Designing a minibinder for a DUF6483 family protein

A lysine, long and positively charged, stands at one end of a largely oily, helical surface on the target, a DUF6483 family protein from Clostridiaceae. The 76-residue starting binder lays two helices across that surface. All structures and binding effects described here come from computer modelling, with nothing measured.

Target sequence, possibly a single domain: MLTDDFIIEQSMMIIRFLKTALISPGGGFIEEVEDIPFQSPQLEIKKELESLMKQKEYCQAEDLLYEQLEQEESDDNLCLGLWFYNRLLGEDEKTMEEHNFGKDEILAGLKELESKKIDF

Starting binder: MSERELRELAIIVQSLIRAAYRVLRDVRELAEANKGSSDGEIYEAIVRIFEIIIRRLEEIQDILREMLREVERERQ

In silico complex, binder last:
């Protein structure tokens, strides 16, 4: 039972992420999931990612994301990555390409995110 | 965690699994509609990540069901 309680606690971030992303009005995996309840340090990283994307610094934003992901493989970081690429899918494709961030980069990033699931 | 809290969480997890399967179905359709393009490959990657998420949610659901069975058994 102690192990079960620990597993539930460790999984709460993915539950919170999906509850916000999937059950809210409108349903589905949507690009405007603004109130995902990340905790520190992911909350602070999310704010920096938002700032960089607003400045059209997509490459720098992805670098920041993967710096965080390399520190640990966790449900929180997986959810942060999913949030990030979901936001990029809503960005204007031409604008991203003008800032050296094409769809091949999104695909490579998603494949890298998938490869980190082993400890999930 | 109280029995009430366990029941509420189990309901939430069940709803999330249903919603996640709806999203998975929709993204699979997008992947098929865009087969052979960069968009199709992106959608396929999203499908695989959602399959991982669903598997995790189902594991959580199984744990919650077992915890609830134990609480009910102790009340017998």
């Amino acid at each position: 039972m102690l192990t079960d309680d620990f597993i539930i606690e460790q999984s709460m971030m993915i539950i919170r992420f999906l509850k916000t992303a999937l059950i809210s009005p409108g349903g589905g995996f949507i690009e405007e999931v603004e109130d995902i309840p990340f905790q520190s340090p992911q909350l602070e990283i999310k704010k920096e990612l938002e700032s960089l994307m607003k400045q059209k610094e997509y490459c720098q934003a992805e670098d920041l994301l993967y710096e965080q992901l390399e520190q640990e493989e966790s449900d929180d970081n997986l959810c942060l990555g999913l949030w990030f690429y979901n936001r990029l899918l809503g960005e204007d494709e031409k604008t991203m390409e003008e800032h050296n961030f094409g769809k091949d980069e999104i695909l490579a990033g998603l494949k890298e995110l998938e490869s980190k699931k082993i400890d999930f | 965690m109280s029995e009430r809290e366990l029941r509420e969480l189990a309901i939430i997890v069940q709803s999330l699994i249903r919603a996640a399967y709806r999203v998975l179905r929709d993204v699979r359709e997008l992947a098929e509609a865009n087969k052979g393009s960069s968009d199709g490959e992106i959608y396929e990657a999203i499908v695989r990540i959602f399959e991982i998420i669903i598997r995790r949610l189902e594991e959580i659901q199984d744990i919650l069901r077992e915890m609830l069975r134990e609480v009910e058994r102790e009340r017998q």

Every change is made in the binder, and each mutant is compared with the parent sequence, meaning the best design up to that point.

What does I42->D do? The modelled interaction gets much weaker. I42, on the binder's second helix, rests against the target's K103, I106 and L107, and the mutant has no reliable docked position. Aspartate probably pays heavily for bringing a charge into this greasy spot, even with a lysine nearby.

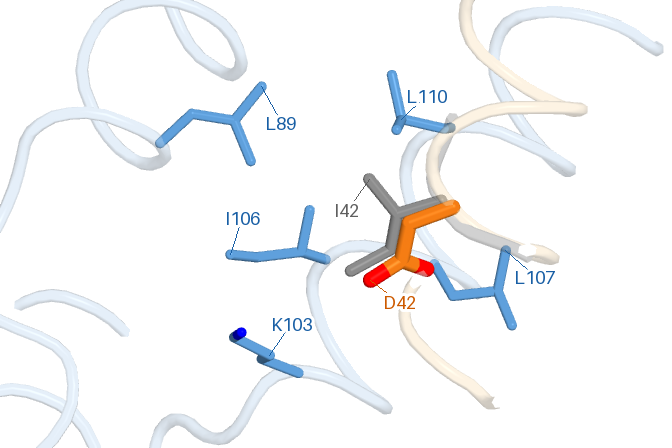
I42->D overlaid on the parent's pose near K103, I106 and L107, with the old side chain gray, the new one orange and target residues blue. Dashes in these pictures mark polar contacts in a single prediction; a bond that most other predictions lack is treated as absent in the text.

How does E41->S + I42->E fare? The predicted effect is strongly negative, and no dependable complex emerges. Serine shortens a side chain that lay against the target's L107, while glutamate again puts charge at position 42. The latter is the likelier cause, though the two are not separated.

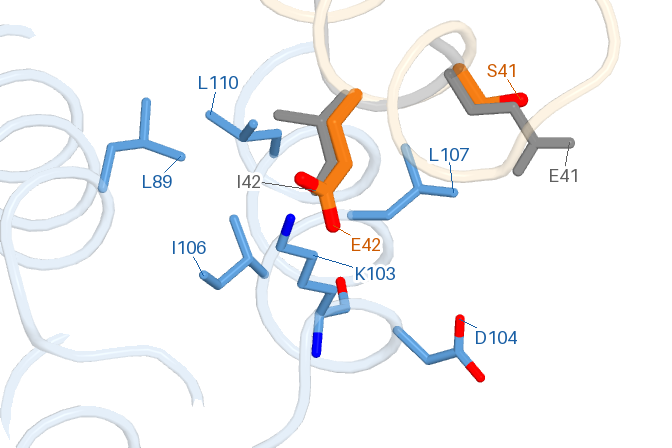
E41->S + I42->E overlaid on the parent's pose near the target's K103, I106 and L107.

What about I42->L? The modelled interaction weakens, though less than with aspartate, and the binder's placement becomes uncertain. Leucine is as large and oily as isoleucine but branches farther from the backbone, so the fit against the target's I106 and L107 seems to depend on shape too.

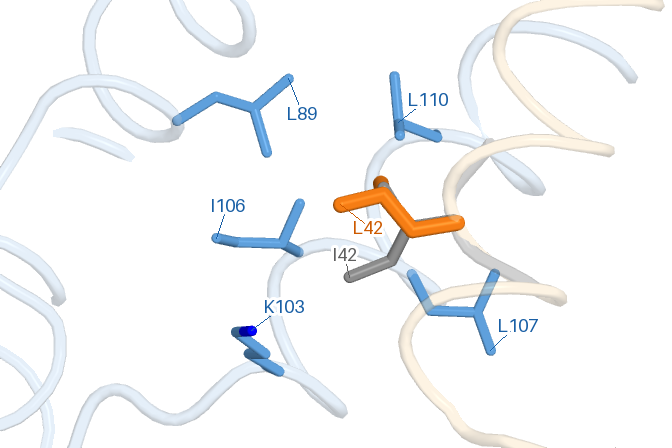
I42->L overlaid on the parent's pose beside the target's L89, I106 and L107.

What comes of R22->I + D39->W + I42->E + A45->L? A large negative effect is predicted, with no trustworthy pose. The binder's R22 has no lasting target contact, but D39 forms a salt bridge with the target's K103, and A45 sits on its L110. Losing the bridge, charging position 42 and enlarging position 45 could each contribute.

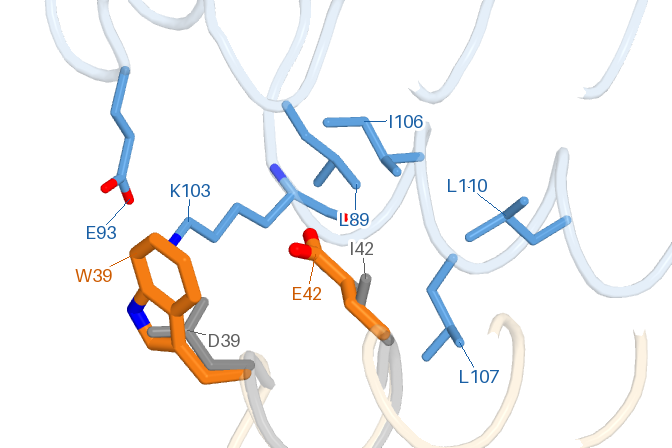
D39->W and I42->E overlaid on the parent's pose near the target's E93, K103 and L107.

Where does A19->W + E41->L lead? The modelled interaction gets weaker, and the docking is unsettled. A19, on the binder's first helix, lies against the target's L22, where tryptophan may be too bulky. The replacement of E41 beside the target's L107 could also be responsible.

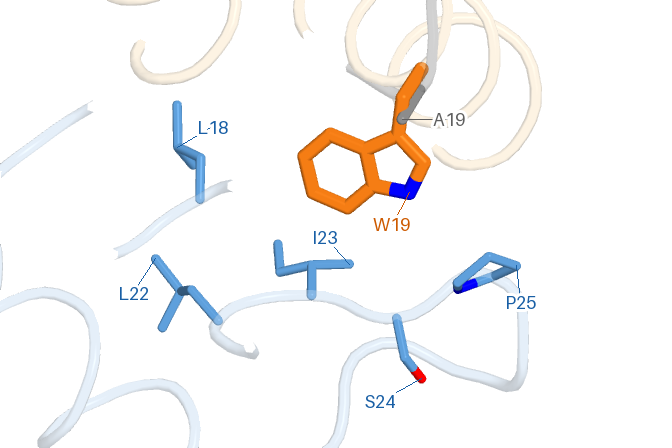
A19->W near the target's L18, L22 and I23.

What happens with D39->R? The predicted effect is sharply negative, leaving no credible pose. The binder's aspartate pairs with the target's K103, and arginine presumably turns that attraction into repulsion.

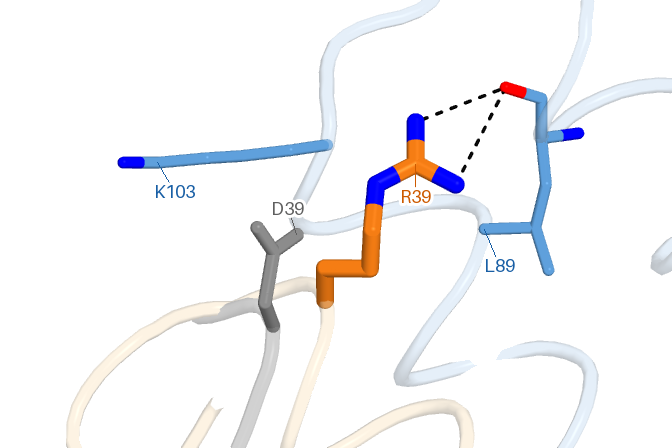
D39->R beside the target's L89 and K103.

And L16->G? The modelled interaction gets much stronger. Leucine, on the first helix, pressed against the target's I15, L18, K19 and I23, whereas glycine only grazes L18. Elsewhere, the binder's A20 gains the target's L18, I46 gains F29 and L9 moves from I15 to I8, while I53 loses I14 and L18. Despite its contacts, leucine may have kept the helices from settling. This mutant becomes the parent sequence.

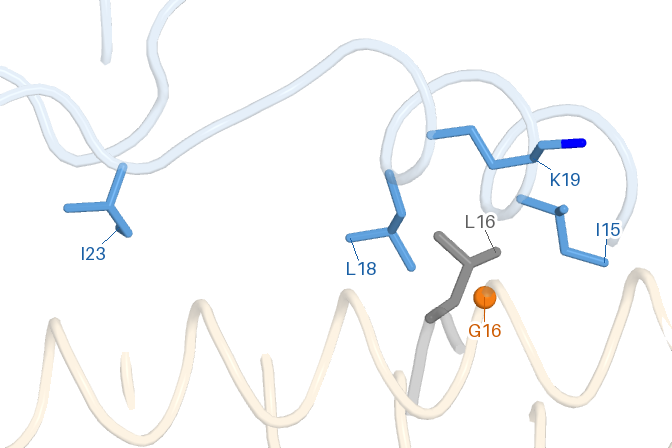
L16->G facing the target's I15, L18, K19 and I23.

What is the effect of R48->H + I49->L? The modelled interaction becomes far weaker, with no convincing placement. On the second helix, R48 forms a salt bridge with the target's E114, and I49 lies against its L82 and E114. Histidine is shorter and mostly uncharged, and leucine alters the neighbouring shape, so either could be at fault.

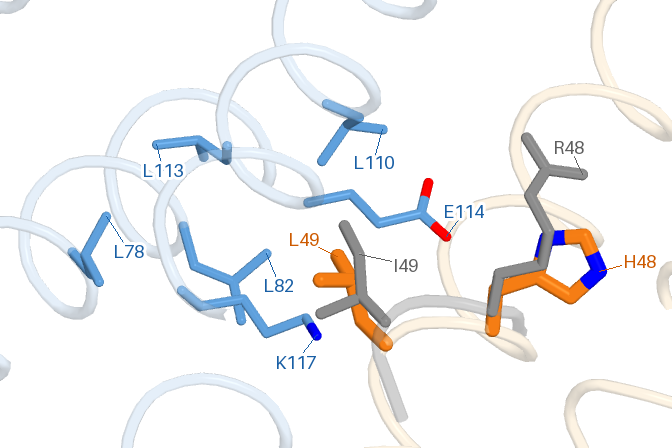
R48->H + I49->L near the target's L82, L110 and E114.

How does L9->F + D39->E turn out? The predicted effect is negative. On the first helix, phenylalanine adds the target's M12 and I15 to leucine's contact with I8. Glutamate keeps the bridge to K103 but comes close to the target's E93. That meeting of like charges may outweigh the added packing, although neither change is tested alone.

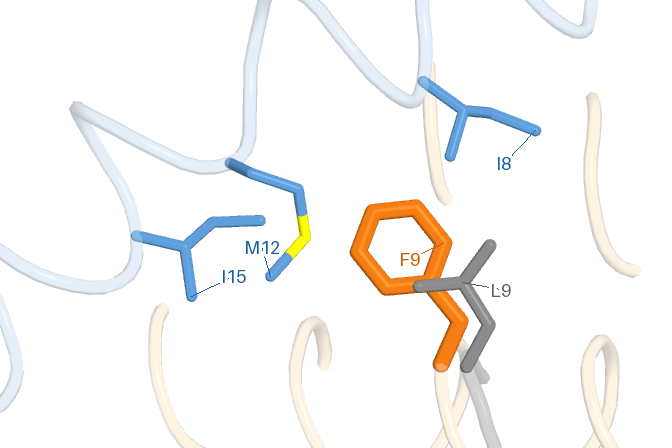
L9->F beside the target's I8, M12 and I15.

What follows from G16->A + A45->V? The modelled interaction strengthens. Alanine rests on the target's I15 and L18, and it suits a helix better than glycine does. Valine settles against the target's L110 and K111, where alanine only brushed L107 and L110. The binder's I53 also regains the target's I14. Each small addition plausibly fills spare room, and both pass into the parent sequence.

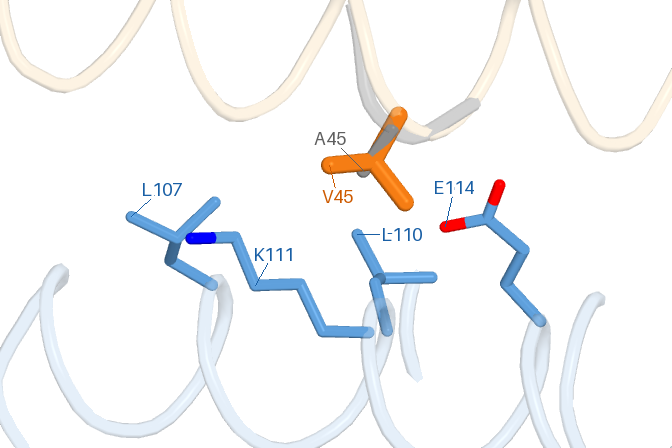
A45->V near the target's L107, L110 and K111.

What does L9->Y + R48->N + F50->L + L57->I bring? The predicted effect is heavily negative. Tyrosine reaches the target's I8 as well as M12, and isoleucine trades I15 for I14 and L18. Asparagine reduces the salt bridge with E114 to a hydrogen bond, and leucine hardly meets F29 or L82, where phenylalanine lay against L18 and F29. The binder's R56 also loses its hydrogen bond to the target's S11. These losses may add up, but none is isolated.

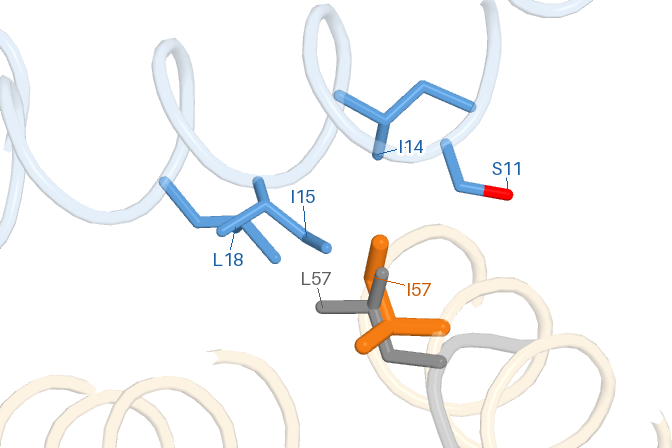
L57->I near the target's I14, I15 and L18.

What about I53->M? The modelled interaction weakens greatly. In the middle of the second helix, methionine keeps isoleucine's contact with the target's I14 and adds F17. However, the binder shifts, with L9 leaving the target's M12 and R56 losing its bond to S11. The long, flexible chain seems to favor a poorer overall seating.

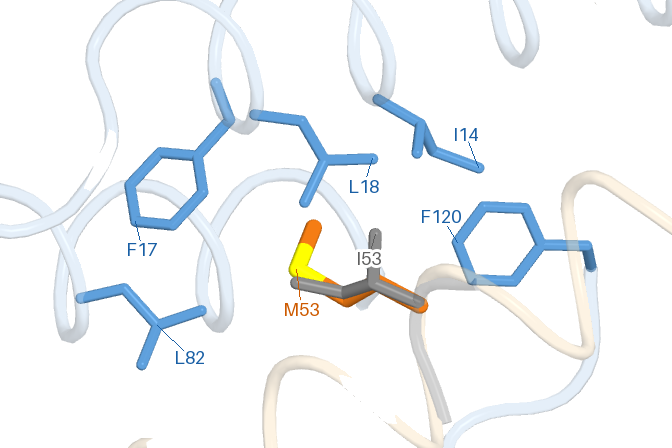
I53->M near the target's I14, F17 and L18.

How does I46->K + F50->Y compare? A strongly negative effect is predicted. Lysine abandons the target's F29 and L110 to hydrogen bond with N86 and the backbone of I23. Tyrosine keeps L18 but leaves F29, bonding to the target's backbone at A21 and L22. The binder moves, and its I42 loses the target's I106. The new polar bonds apparently cannot replace the oily packing.

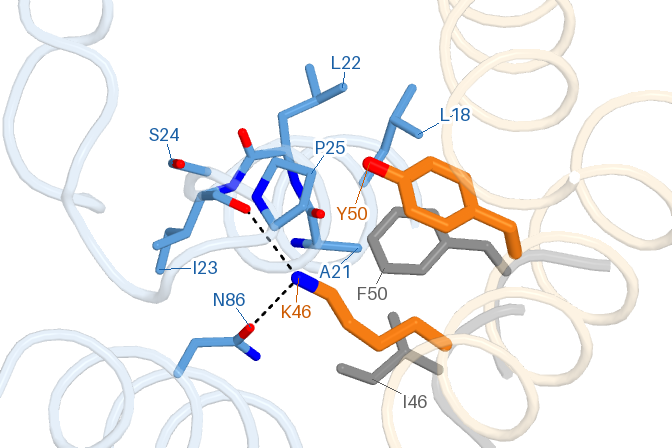
I46->K + F50->Y near the target's A21, L22, I23 and N86.

Where does F50->I + I53->F + I60->V + M67->Q leave things? The modelled interaction is essentially unchanged. Position 50 loses the target's L18 and F29, while phenylalanine at 53 extends from I14 to F17, L18, L78, C79 and L82. Valine sits more closely on the target's I8, and position 67 remains peripheral. The new ring may compensate for the one removed. The parent sequence stays as it is.

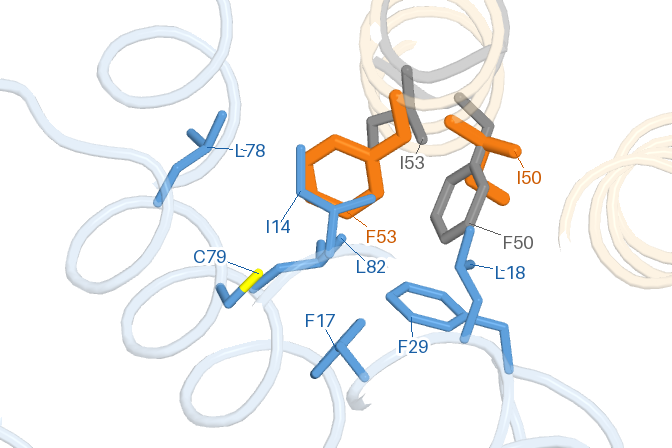
F50->I and I53->F near the target's F17, L18, F29 and L82.

What results from Y21->Q + K35->P + R56->Q + M67->Q? The predicted effect is positive. Binder positions 21, on the first helix, and 35, in the loop, make no lasting target contact before or after, and 67 only skims the target. R56 had a hydrogen bond to the target's S11, a salt bridge with D75 and contact with F120. Glutamine instead hydrogen bonds to S11, D75 and K117. Its amide both donates and accepts, which may suit this mixed patch, though the other changes could contribute. All four join the parent sequence.

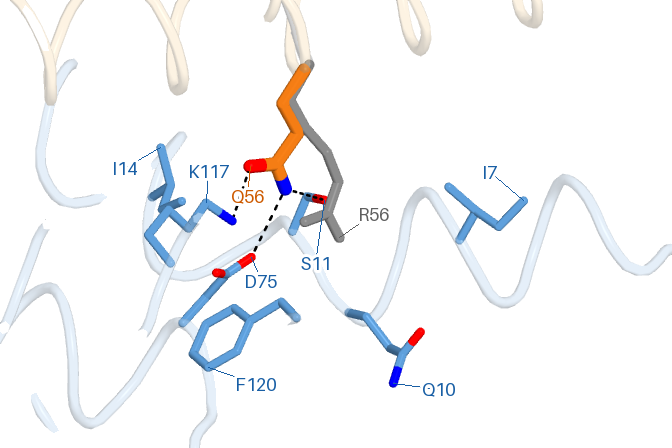
R56->Q among the target's S11, D75, K117 and F120.

What does S15->E + I53->M do? The modelled interaction gets far weaker. Binder position 15 has no regular target partner either way. Methionine reaches beyond the target's I14 to F17, L18 and K117, but the binder shifts again: its A16 leaves L18, I46 leaves F29 and I49 leaves L82. The earlier result with methionine alone makes it the likely cause.

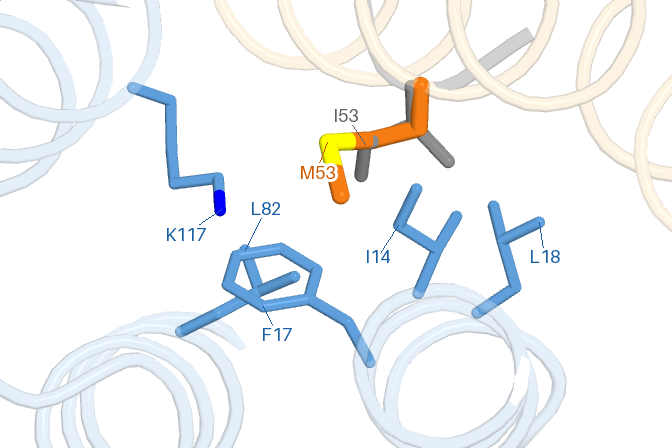
I53->M near the target's I14, F17, L18 and K117.

How does I42->Y + I46->Y + L57->M + Q67->W fare? The predicted effect is very negative, and no reliable complex forms. The binder's I42 nestles among the target's L89, K103, I106 and L107, I46 lies on F29 and L110, L57 meets I15, and Q67 skims D4 and D5. Tyrosines may overfill the snug isoleucine sites, but the blame cannot be divided.

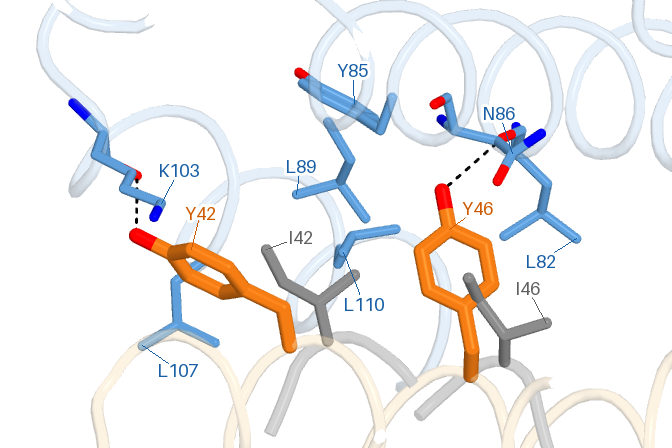
I42->Y and I46->Y near the target's L82, L89, L107 and L110.

And V45->M? The modelled interaction is much weaker, with no dependable docking. The binder's valine fits against the target's L110 and K111, and methionine is probably too long for that space. This agrees with the earlier outcomes for mutants carrying valine and leucine here.

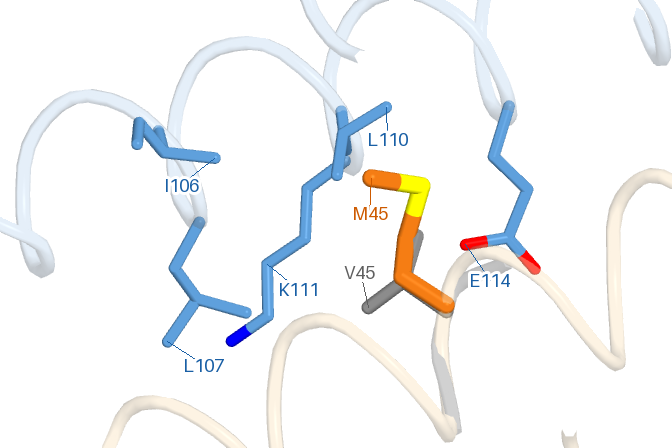
V45->M overlaid on the parent's pose near the target's L107, L110 and K111.

The best design overall carries L16->A + Y21->Q + K35->P + A45->V + R56->Q + M67->Q. Its modelled interaction is much stronger than that of the starting binder, and its interface is predicted with confidence.

Final binder: MSERELRELAIIVQSAIRAAQRVLRDVRELAEANPGSSDGEIYEVIVRIFEIIIRQLEEIQDILREQLREVERERQ

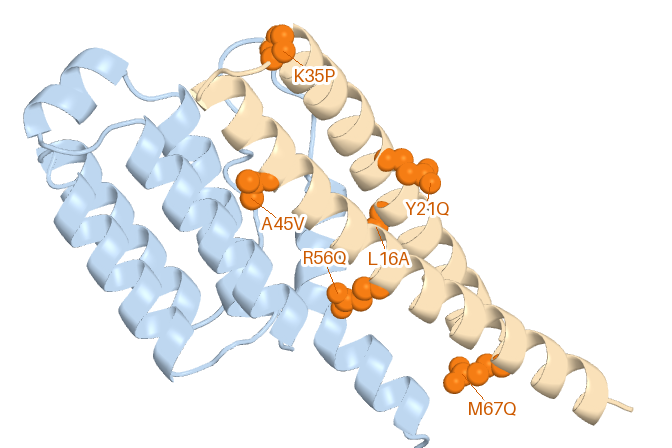
The final complex, with the target pale blue, the binder pale orange and side chains that differ from the start as orange spheres.

So what does this target want from a binder? The predictions favor a closely fitted oily stripe on the second helix. Isoleucine at 42 faces the target's L89, I106 and L107, compact valine at 45 meets L110, and I46, I49, F50 and I53 cover F29, L82 and I14. A ring at 53 appears tolerable in a mutant that drops the ring at 50. On the first helix, position 16 does best when small, facing the target's I15 and L18.

Around that stripe, the predictions favor matched polar partners: aspartate at 39 for the target's K103, arginine at 48 for E114 and glutamine at 56 for S11, D75 and K117, the last two supported only by combined changes. They disfavor positive charge at 39, acidic residues or even leucine at 42, leucine at 16, and methionine at 45 or 53. Extra contacts at one position are a poor bargain when they unseat the rest of the binder.